# Mutating a minibinder against a tail assembly chaperone

Target, a tail assembly chaperone: MREFTTSAKVAQQAGDGNKLPDVKFKLDKVEMTCRAPKDAQLAYLVAAASTSRTQEDQVAAVLDFFEQTLDPMSLRVFRKRLLDTDDEFDFSDAMGIFTHVVEEWSARPTGSGSDS

Starting binder: MKEIFSEETIRFLMLSLAIIHLRKRNKELAKAVAKKFKKKGFSEATKEFAKKNIPKLYRRIMKFIEKYGQ

Predicted complex (target, then binder):
Amino acid sequence: MREFTTSAKVAQQAGDGNKLPDVKFKLDKVEMTCRAPKDAQLAYLVAAASTSRTQEDQVAAVLDFFEQTLDPMSLRVFRKRLLDTDDEFDFSDAMGIFTHVVEEWSARPTGSGSDS
Amino acid sequence: MKEIFSEETIRFLMLSLAIIHLRKRNKELAKAVAKKFKKKGFSEATKEFAKKNIPKLYRRIMKFIEKYGQ
Repeated sequence: MREFTTSAKVAQQAGDGNKLPDVKFKLDKVEMTCRAPKDAQLAYLVAAASTSRTQEDQVAAVLDFFEQTLDPMSLRVFRKRLLDTDDEFDFSDAMGIFTHVVEEWSARPTGSGSDS
Repeated sequence: MKEIFSEETIRFLMLSLAIIHLRKRNKELAKAVAKKFKKKGFSEATKEFAKKNIPKLYRRIMKFIEKYGQ
């Protein structure tokens, strides 16, 4: 059995300046945080984007992305609302949030501060 | 009045998110994503949706794909 040891050296070598900040948004009056994804989470998203053929599969991939990246309190609120039969919050709202966080990240500079 | 997103539009958003995060952090992986964008292509309907609803994102991503999607 091989042993693998995790390393924090990627963060040490690259510095946190190349990582985009987390995105905060409000779901009605509740502050929510979507954490900036690491490379592995982005690779899974790209794989899903490359293989999925239906809207339903793509929506599922976006929900999986939120499962991975919303902070724990935000994820509980997000799930509670999506799974509540009496709540009007539904897939189209989740896709609107996804669009928003993508645009927010597209507008933000990295911590290195060299680009617009 | 809630929007219904096409499969291609959702894919555009997913790949754009990856490029946005990777472009300075792992540029070779971001270029690989850009090549997937260019190889897959997108319908004119998807381009029109993006130009209308998310024009700044569309312009930024299309410039990246043009430059690095070879």

All structures and outcomes here are computed predictions, and none has been confirmed by experiment.

## L22F

Predicted binding after L22F is weaker, so the starting design remains the running best. Leu22, on the binder's first helix, rests against target Leu42. Phenylalanine keeps that contact and reaches target Asp39, but the neighboring binder His21 loses its packing on target Ala36 and Trp105. The larger ring may unsettle its neighbor.

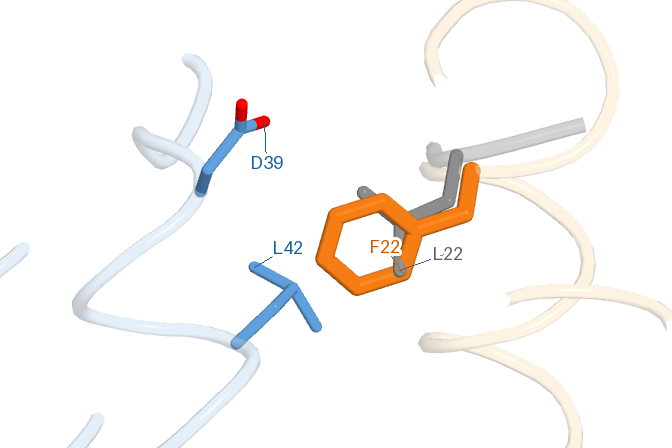
L22F beside target Asp39 and Leu42, with the old side chain in gray, the new one in orange and target residues in blue. Dashes in these pictures mark polar contacts in a single prediction; the text follows the consensus of the predictions, so the two can differ.

## K24R

Predicted affinity for the K24R variant goes up, and it becomes the running best. At the end of the binder's first helix, Lys24 packs on target Thr110 and forms a salt bridge with target Asp115. Arginine keeps the positive charge but only grazes target Gly17, Asn18, Arg108, Thr110 and Gly111. Binder Asn26 also loses its hydrogen bond to target Asp39, so the contacts do not explain the gain.

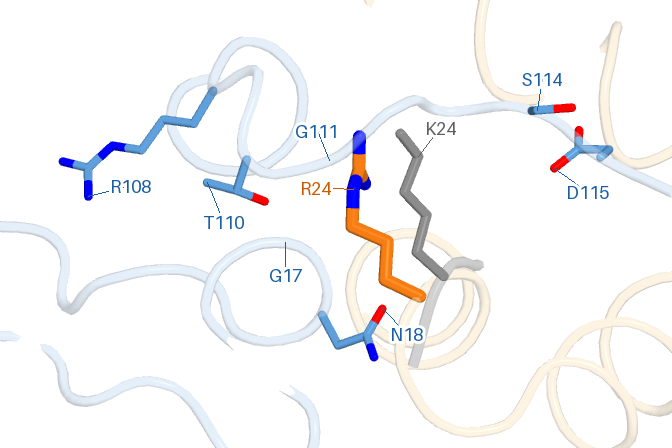
K24R with target Gly17, Asn18, Arg108, Thr110 and Asp115.

## R25F

The R25F variant will presumably bind far more weakly than the running best, and it is dropped. From the loop after the binder's first helix, Arg25 packs on target Asn18, hydrogen-bonds to the backbone of target Pro37 and forms a salt bridge with target Asp39. A phenylalanine side chain can supply neither polar interaction, which may be why no reliable placement of the binder emerges.

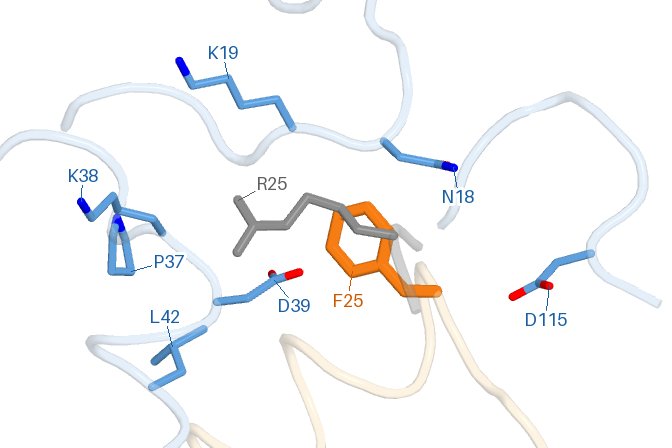
R25F with target Asn18, Pro37, Lys38 and Asp39.

## Y68S

Modelled binding after Y68S is about the same, and the mutation is not kept. Neither tyrosine nor serine at this position in the binder's fourth helix makes lasting contact with the target, which probably explains why the large change in size matters so little.

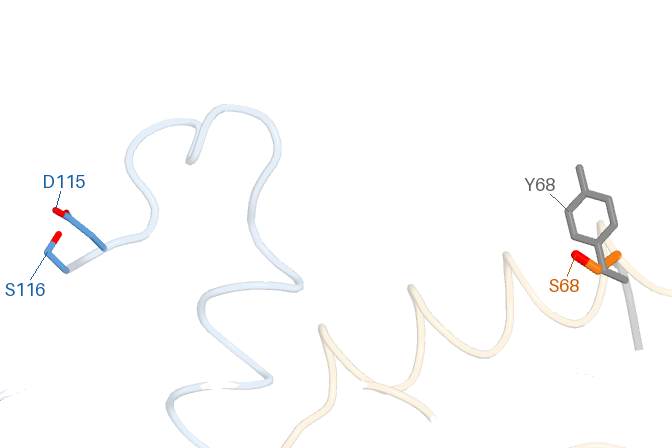
Y68S with target Asp115 and Ser116.

## R25E

Predicted affinity for the R25E variant drops sharply, leaving the running best unchanged. Glutamate puts a negative charge where binder Arg25 pairs with target Asp39, and it cannot donate a hydrogen bond to the backbone of target Pro37. Again the complex cannot be modelled with confidence. Polarity alone appears insufficient here.

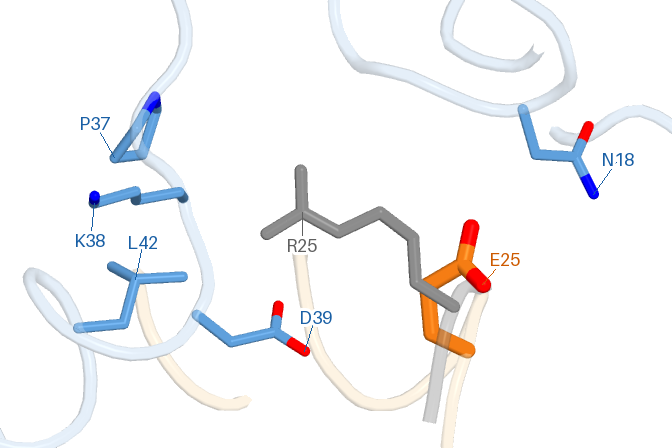
R25E with target Asn18, Pro37, Asp39 and Leu42.

## F5A

The F5A variant is expected to bind on par with the running best, and Phe5 stays. In the binder's opening loop, Phe5 packs on target Met95 and hydrogen-bonds through its backbone to target Gln55. Alanine loses the packing but keeps the bond, which needs no particular side chain. Binder Ile4 may compensate, gaining contacts with target Gln55, Phe91 and Ser92.

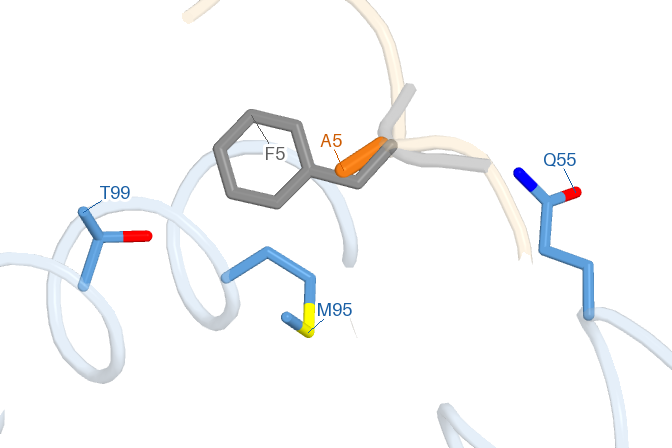
F5A with target Gln55, Met95 and Thr99.

## H21F

Computed binding after H21F is weaker, so histidine is retained. His21, on the binder's first helix, sits among target Leu20, Ala36, Pro37, Leu42 and Trp105. Phenylalanine touches the same residues, although binder Arg25 loses contact with target Asn18. The site may prefer histidine's smaller, more polar ring, but the contacts leave this open.

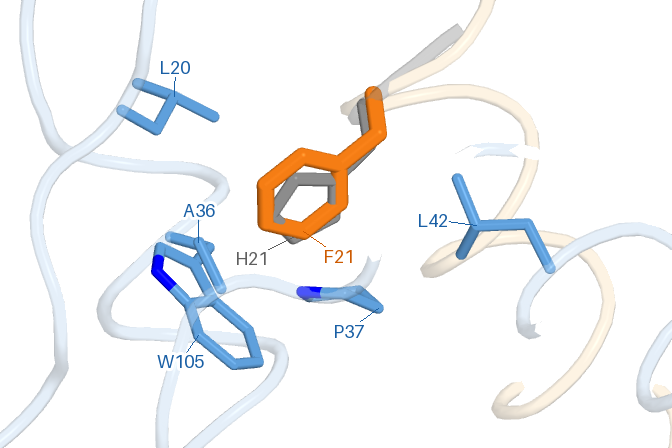
H21F among target Leu20, Ala36, Pro37, Leu42 and Trp105.

## H21S

Predicted affinity for the H21S variant falls steeply, and it is set aside. Of the target residues surrounding binder His21, serine touches only Leu42. It is probably too short to fill the pocket that the ring occupies.

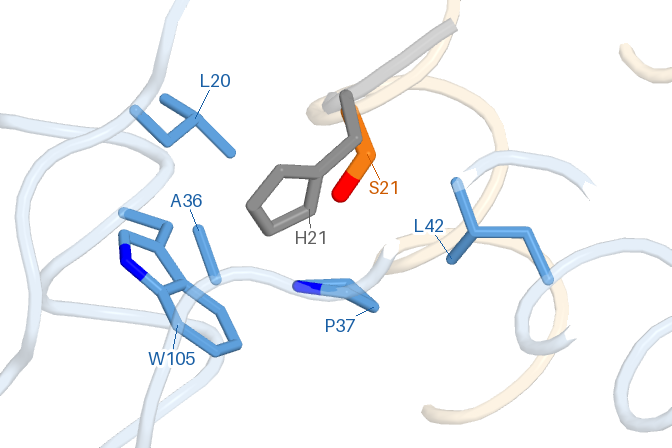
H21S with target Leu20, Ala36, Pro37, Leu42 and Trp105.

## M14L

The M14L variant will presumably bind about as well as the running best, which keeps methionine. Met14, midway along the binder's first helix, packs on target Leu45, Ala48, Ala49, Val62 and Phe98. Leucine gives up the target's Leu45 and Ala48, picks up its Ala61 and holds the rest. This nonpolar patch seems to accept either medium-sized hydrophobic side chain.

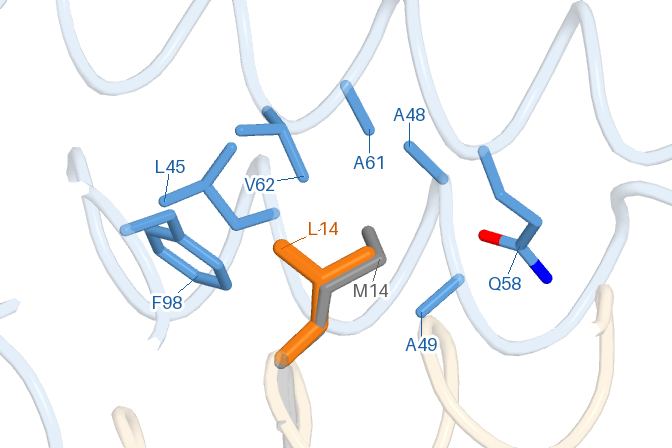
M14L among target Leu45, Ala48, Ala49, Ala61, Val62 and Phe98.

## F37N

Predicted binding after F37N is much weaker, and the mutation is discarded. Phe37, in the binder's second helix, has no persistent target contact, yet with asparagine there the binder cannot be placed reliably. One possibility is that the ring supports the binder's own fold, which a small polar side chain would do poorly.

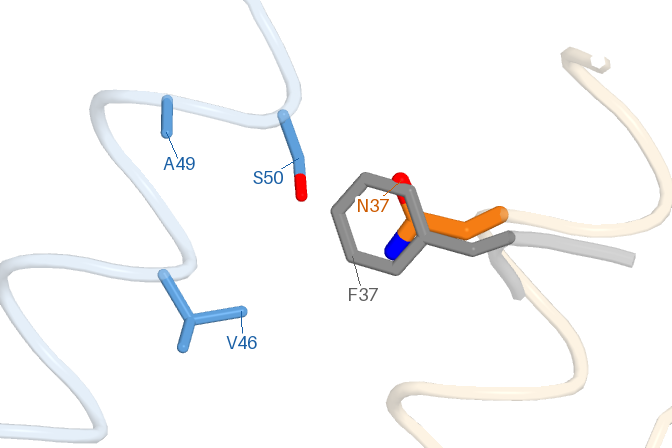
F37N with target Val46, Ala49 and Ser50.

## A18F

Predicted affinity for the A18F variant goes down sharply, so Ala18 stays. This residue of the binder's first helix just brushes target Leu42 and Val46. The phenylalanine variant yields no dependable model of the complex. Light contact need not mean spare room: a ring here may wedge the two proteins apart.

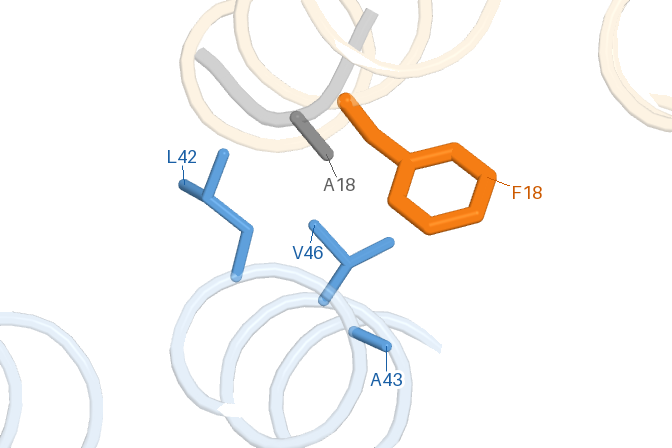
A18F with target Leu42, Ala43 and Val46.

## H21D

The H21D variant is expected to bind far more weakly than the running best and is not adopted. Its position on the target is uncertain. Aspartate removes the ring of binder His21 and would put a negative charge in a largely nonpolar pocket near target Asp39, both plausible costs.

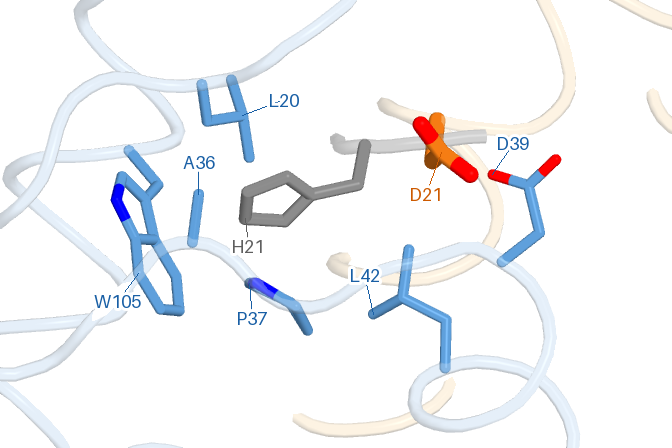
H21D with target Leu20, Pro37, Asp39, Leu42 and Trp105.

## L57A

Modelled binding after L57A is stronger, and the design carrying both K24R and L57A becomes the running best. Leu57, in the binder's fourth helix, packs on target Val102 and Glu103. Alanine gives up that packing, and its backbone hydrogen-bonds to target Glu103.

Elsewhere, binder Ile54 reaches target Thr99, the backbone of binder Glu7 bonds to target Gln58, and binder Arg24 bonds to the backbone of target Asn18. The smaller side chain may let the binder settle closer.

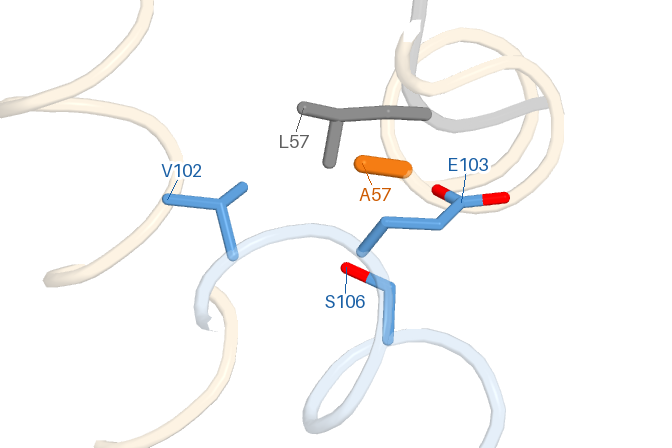
L57A with target Val102, Glu103 and Ser106.

## H21Y

Predicted affinity for the H21Y variant drops a long way, and the running best stands. Tyrosine keeps most of binder His21's contacts but loses target Trp105, while binder Arg24 loses its bond to target Asn18. Together with the phenylalanine, serine and aspartate results, this suggests a pocket that needs filling but has little room for a ring larger than histidine's.

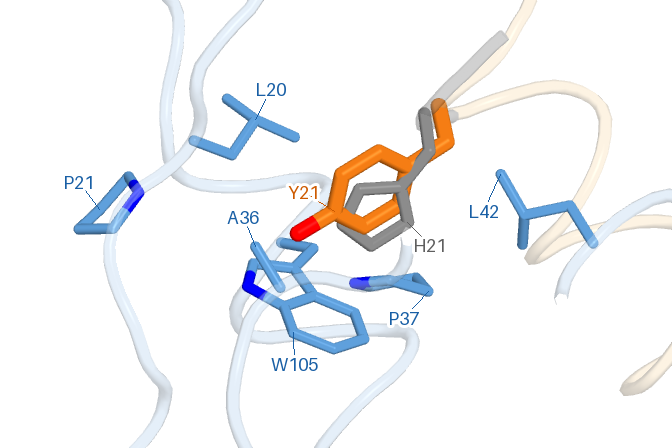
H21Y with target Leu20, Ala36, Pro37, Leu42 and Trp105.

## R25F revisited

Made on the current running best, the R25F variant will presumably bind far more weakly, and it is again dropped. This time the complex can be modelled. Phenylalanine lies against target Asp39, without arginine's salt bridge, its bond to the target Pro37 backbone or its packing on target Lys38. Binder Leu15 and Lys36 also lose target Val46. Mere contact seems a poor substitute for matched charge and hydrogen bonding.

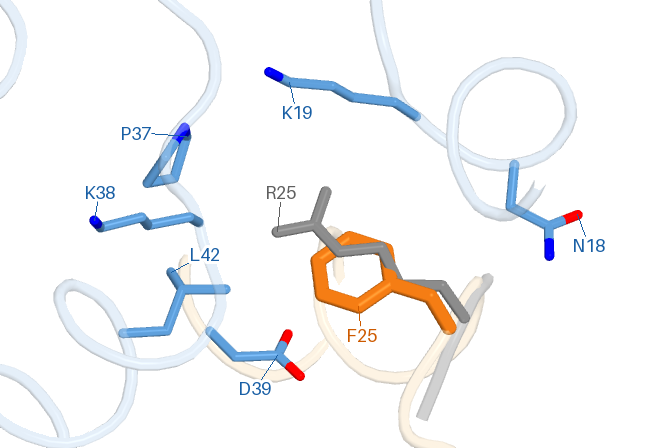
R25F with target Pro37, Lys38, Asp39 and Leu42.

## R23H

Computed binding after R23H is essentially unchanged, and Arg23 is retained. Neither side chain at this spot in the binder's first helix engages the target consistently. Binder Glu7 and Arg24 lose the hydrogen bonds they gained with L57A, which suggests those bonds contribute little.

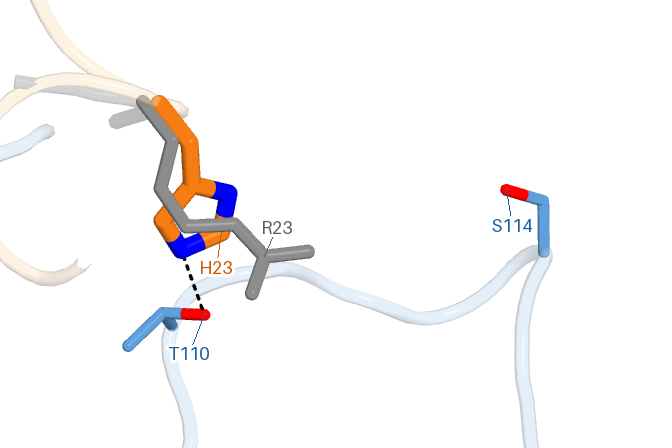
R23H with target Thr110 and Ser114.

## S16Q

Predicted affinity for the S16Q variant falls sharply, so serine stays. Ser16, in the binder's first helix, only skims target Val102, and glutamine does the same. Binder Glu7 loses its backbone bond to target Gln58 and binder Lys36 loses target Val46, but these changes hardly explain so large a drop. The longer side chain may crowd the binder's own packing.

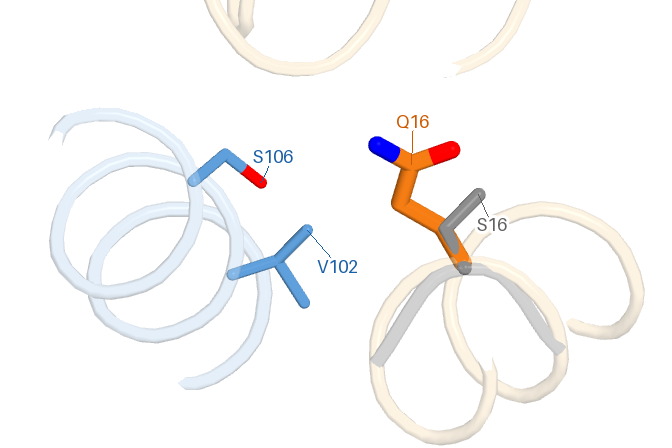
S16Q with target Val102 and Ser106.

## K56R

The K56R variant is expected to match the running best in binding, and it is not carried forward. In the binder's fourth helix, lysine and arginine both pack on target Glu103 and Ala107 and hydrogen-bond to that glutamate through the backbone. Both are long and positively charged, which probably makes them interchangeable here.

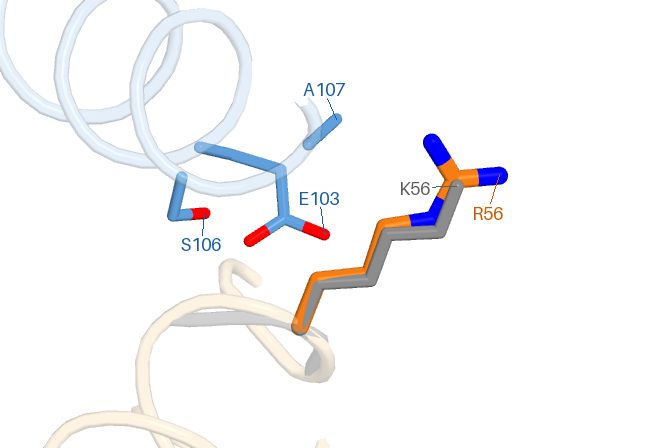
K56R with target Glu103, Ser106 and Ala107.

## L17R

Predicted binding after L17R is much weaker, and the mutation is rejected. Leu17, on the binder's first helix, nestles among target Leu45, Phe65, Phe98, Val102 and Trp105. Arginine loses the target's Phe98 and Trp105 and brings a charge into hydrophobic surroundings, where shedding its water is likely to be costly.

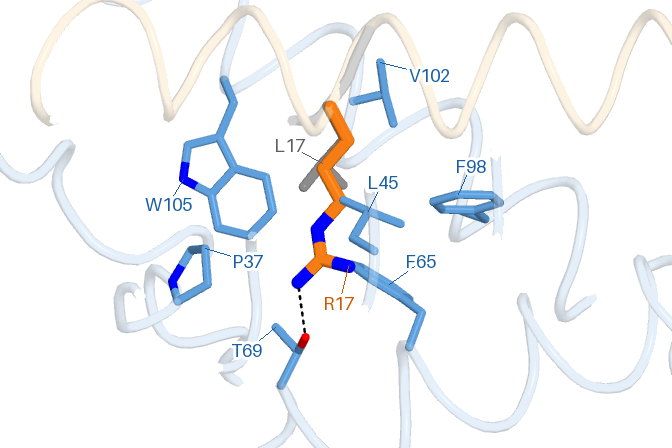
L17R among target Leu45, Phe65, Phe98, Val102 and Trp105.

## The final design

The best design overall carries K24R and L57A. It is predicted to bind far more strongly than the starting binder, and its interface is modelled with confidence.

Final binder: MKEIFSEETIRFLMLSLAIIHLRRRNKELAKAVAKKFKKKGFSEATKEFAKKNIPKAYRRIMKFIEKYGQ

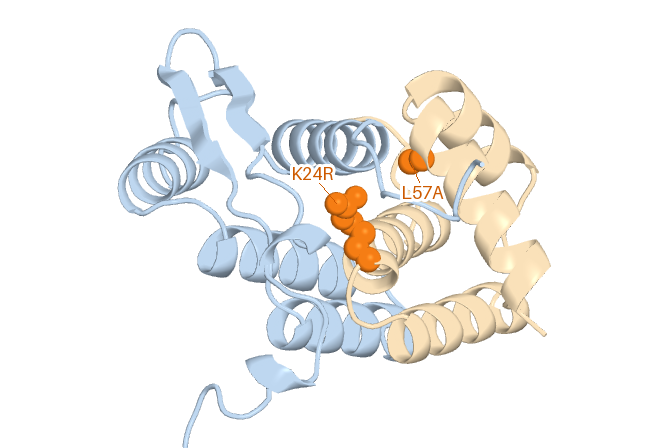
The whole final complex, with the target in pale blue, the binder in pale orange and the side chains changed by K24R and L57A as orange spheres.

## What this target wants from a binder

The predictions favor a helix that lays nonpolar side chains along the target's hydrophobic surface. Binder Leu17 fills the patch around target Phe98 and Trp105, and position 14 takes methionine or leucine. Binder Ile10, Leu13, Leu15 and Ile20 extend this packing, though they are untested. At the helix's far end, binder His21 outperforms every replacement tried, and binder Arg25 supplies a positive charge for target Asp39 and a hydrogen bond to the target Pro37 backbone.

On the binder, the models also prefer arginine to lysine at 24 and alanine to leucine at 57, while positions 5, 23, 56 and 68 tolerate the mutations tried. They disfavor charge at 17, added bulk at 16, 18 and 22, loss of the arginine at 25, and a small polar residue in place of Phe37, even though that ring makes no lasting contact with the target.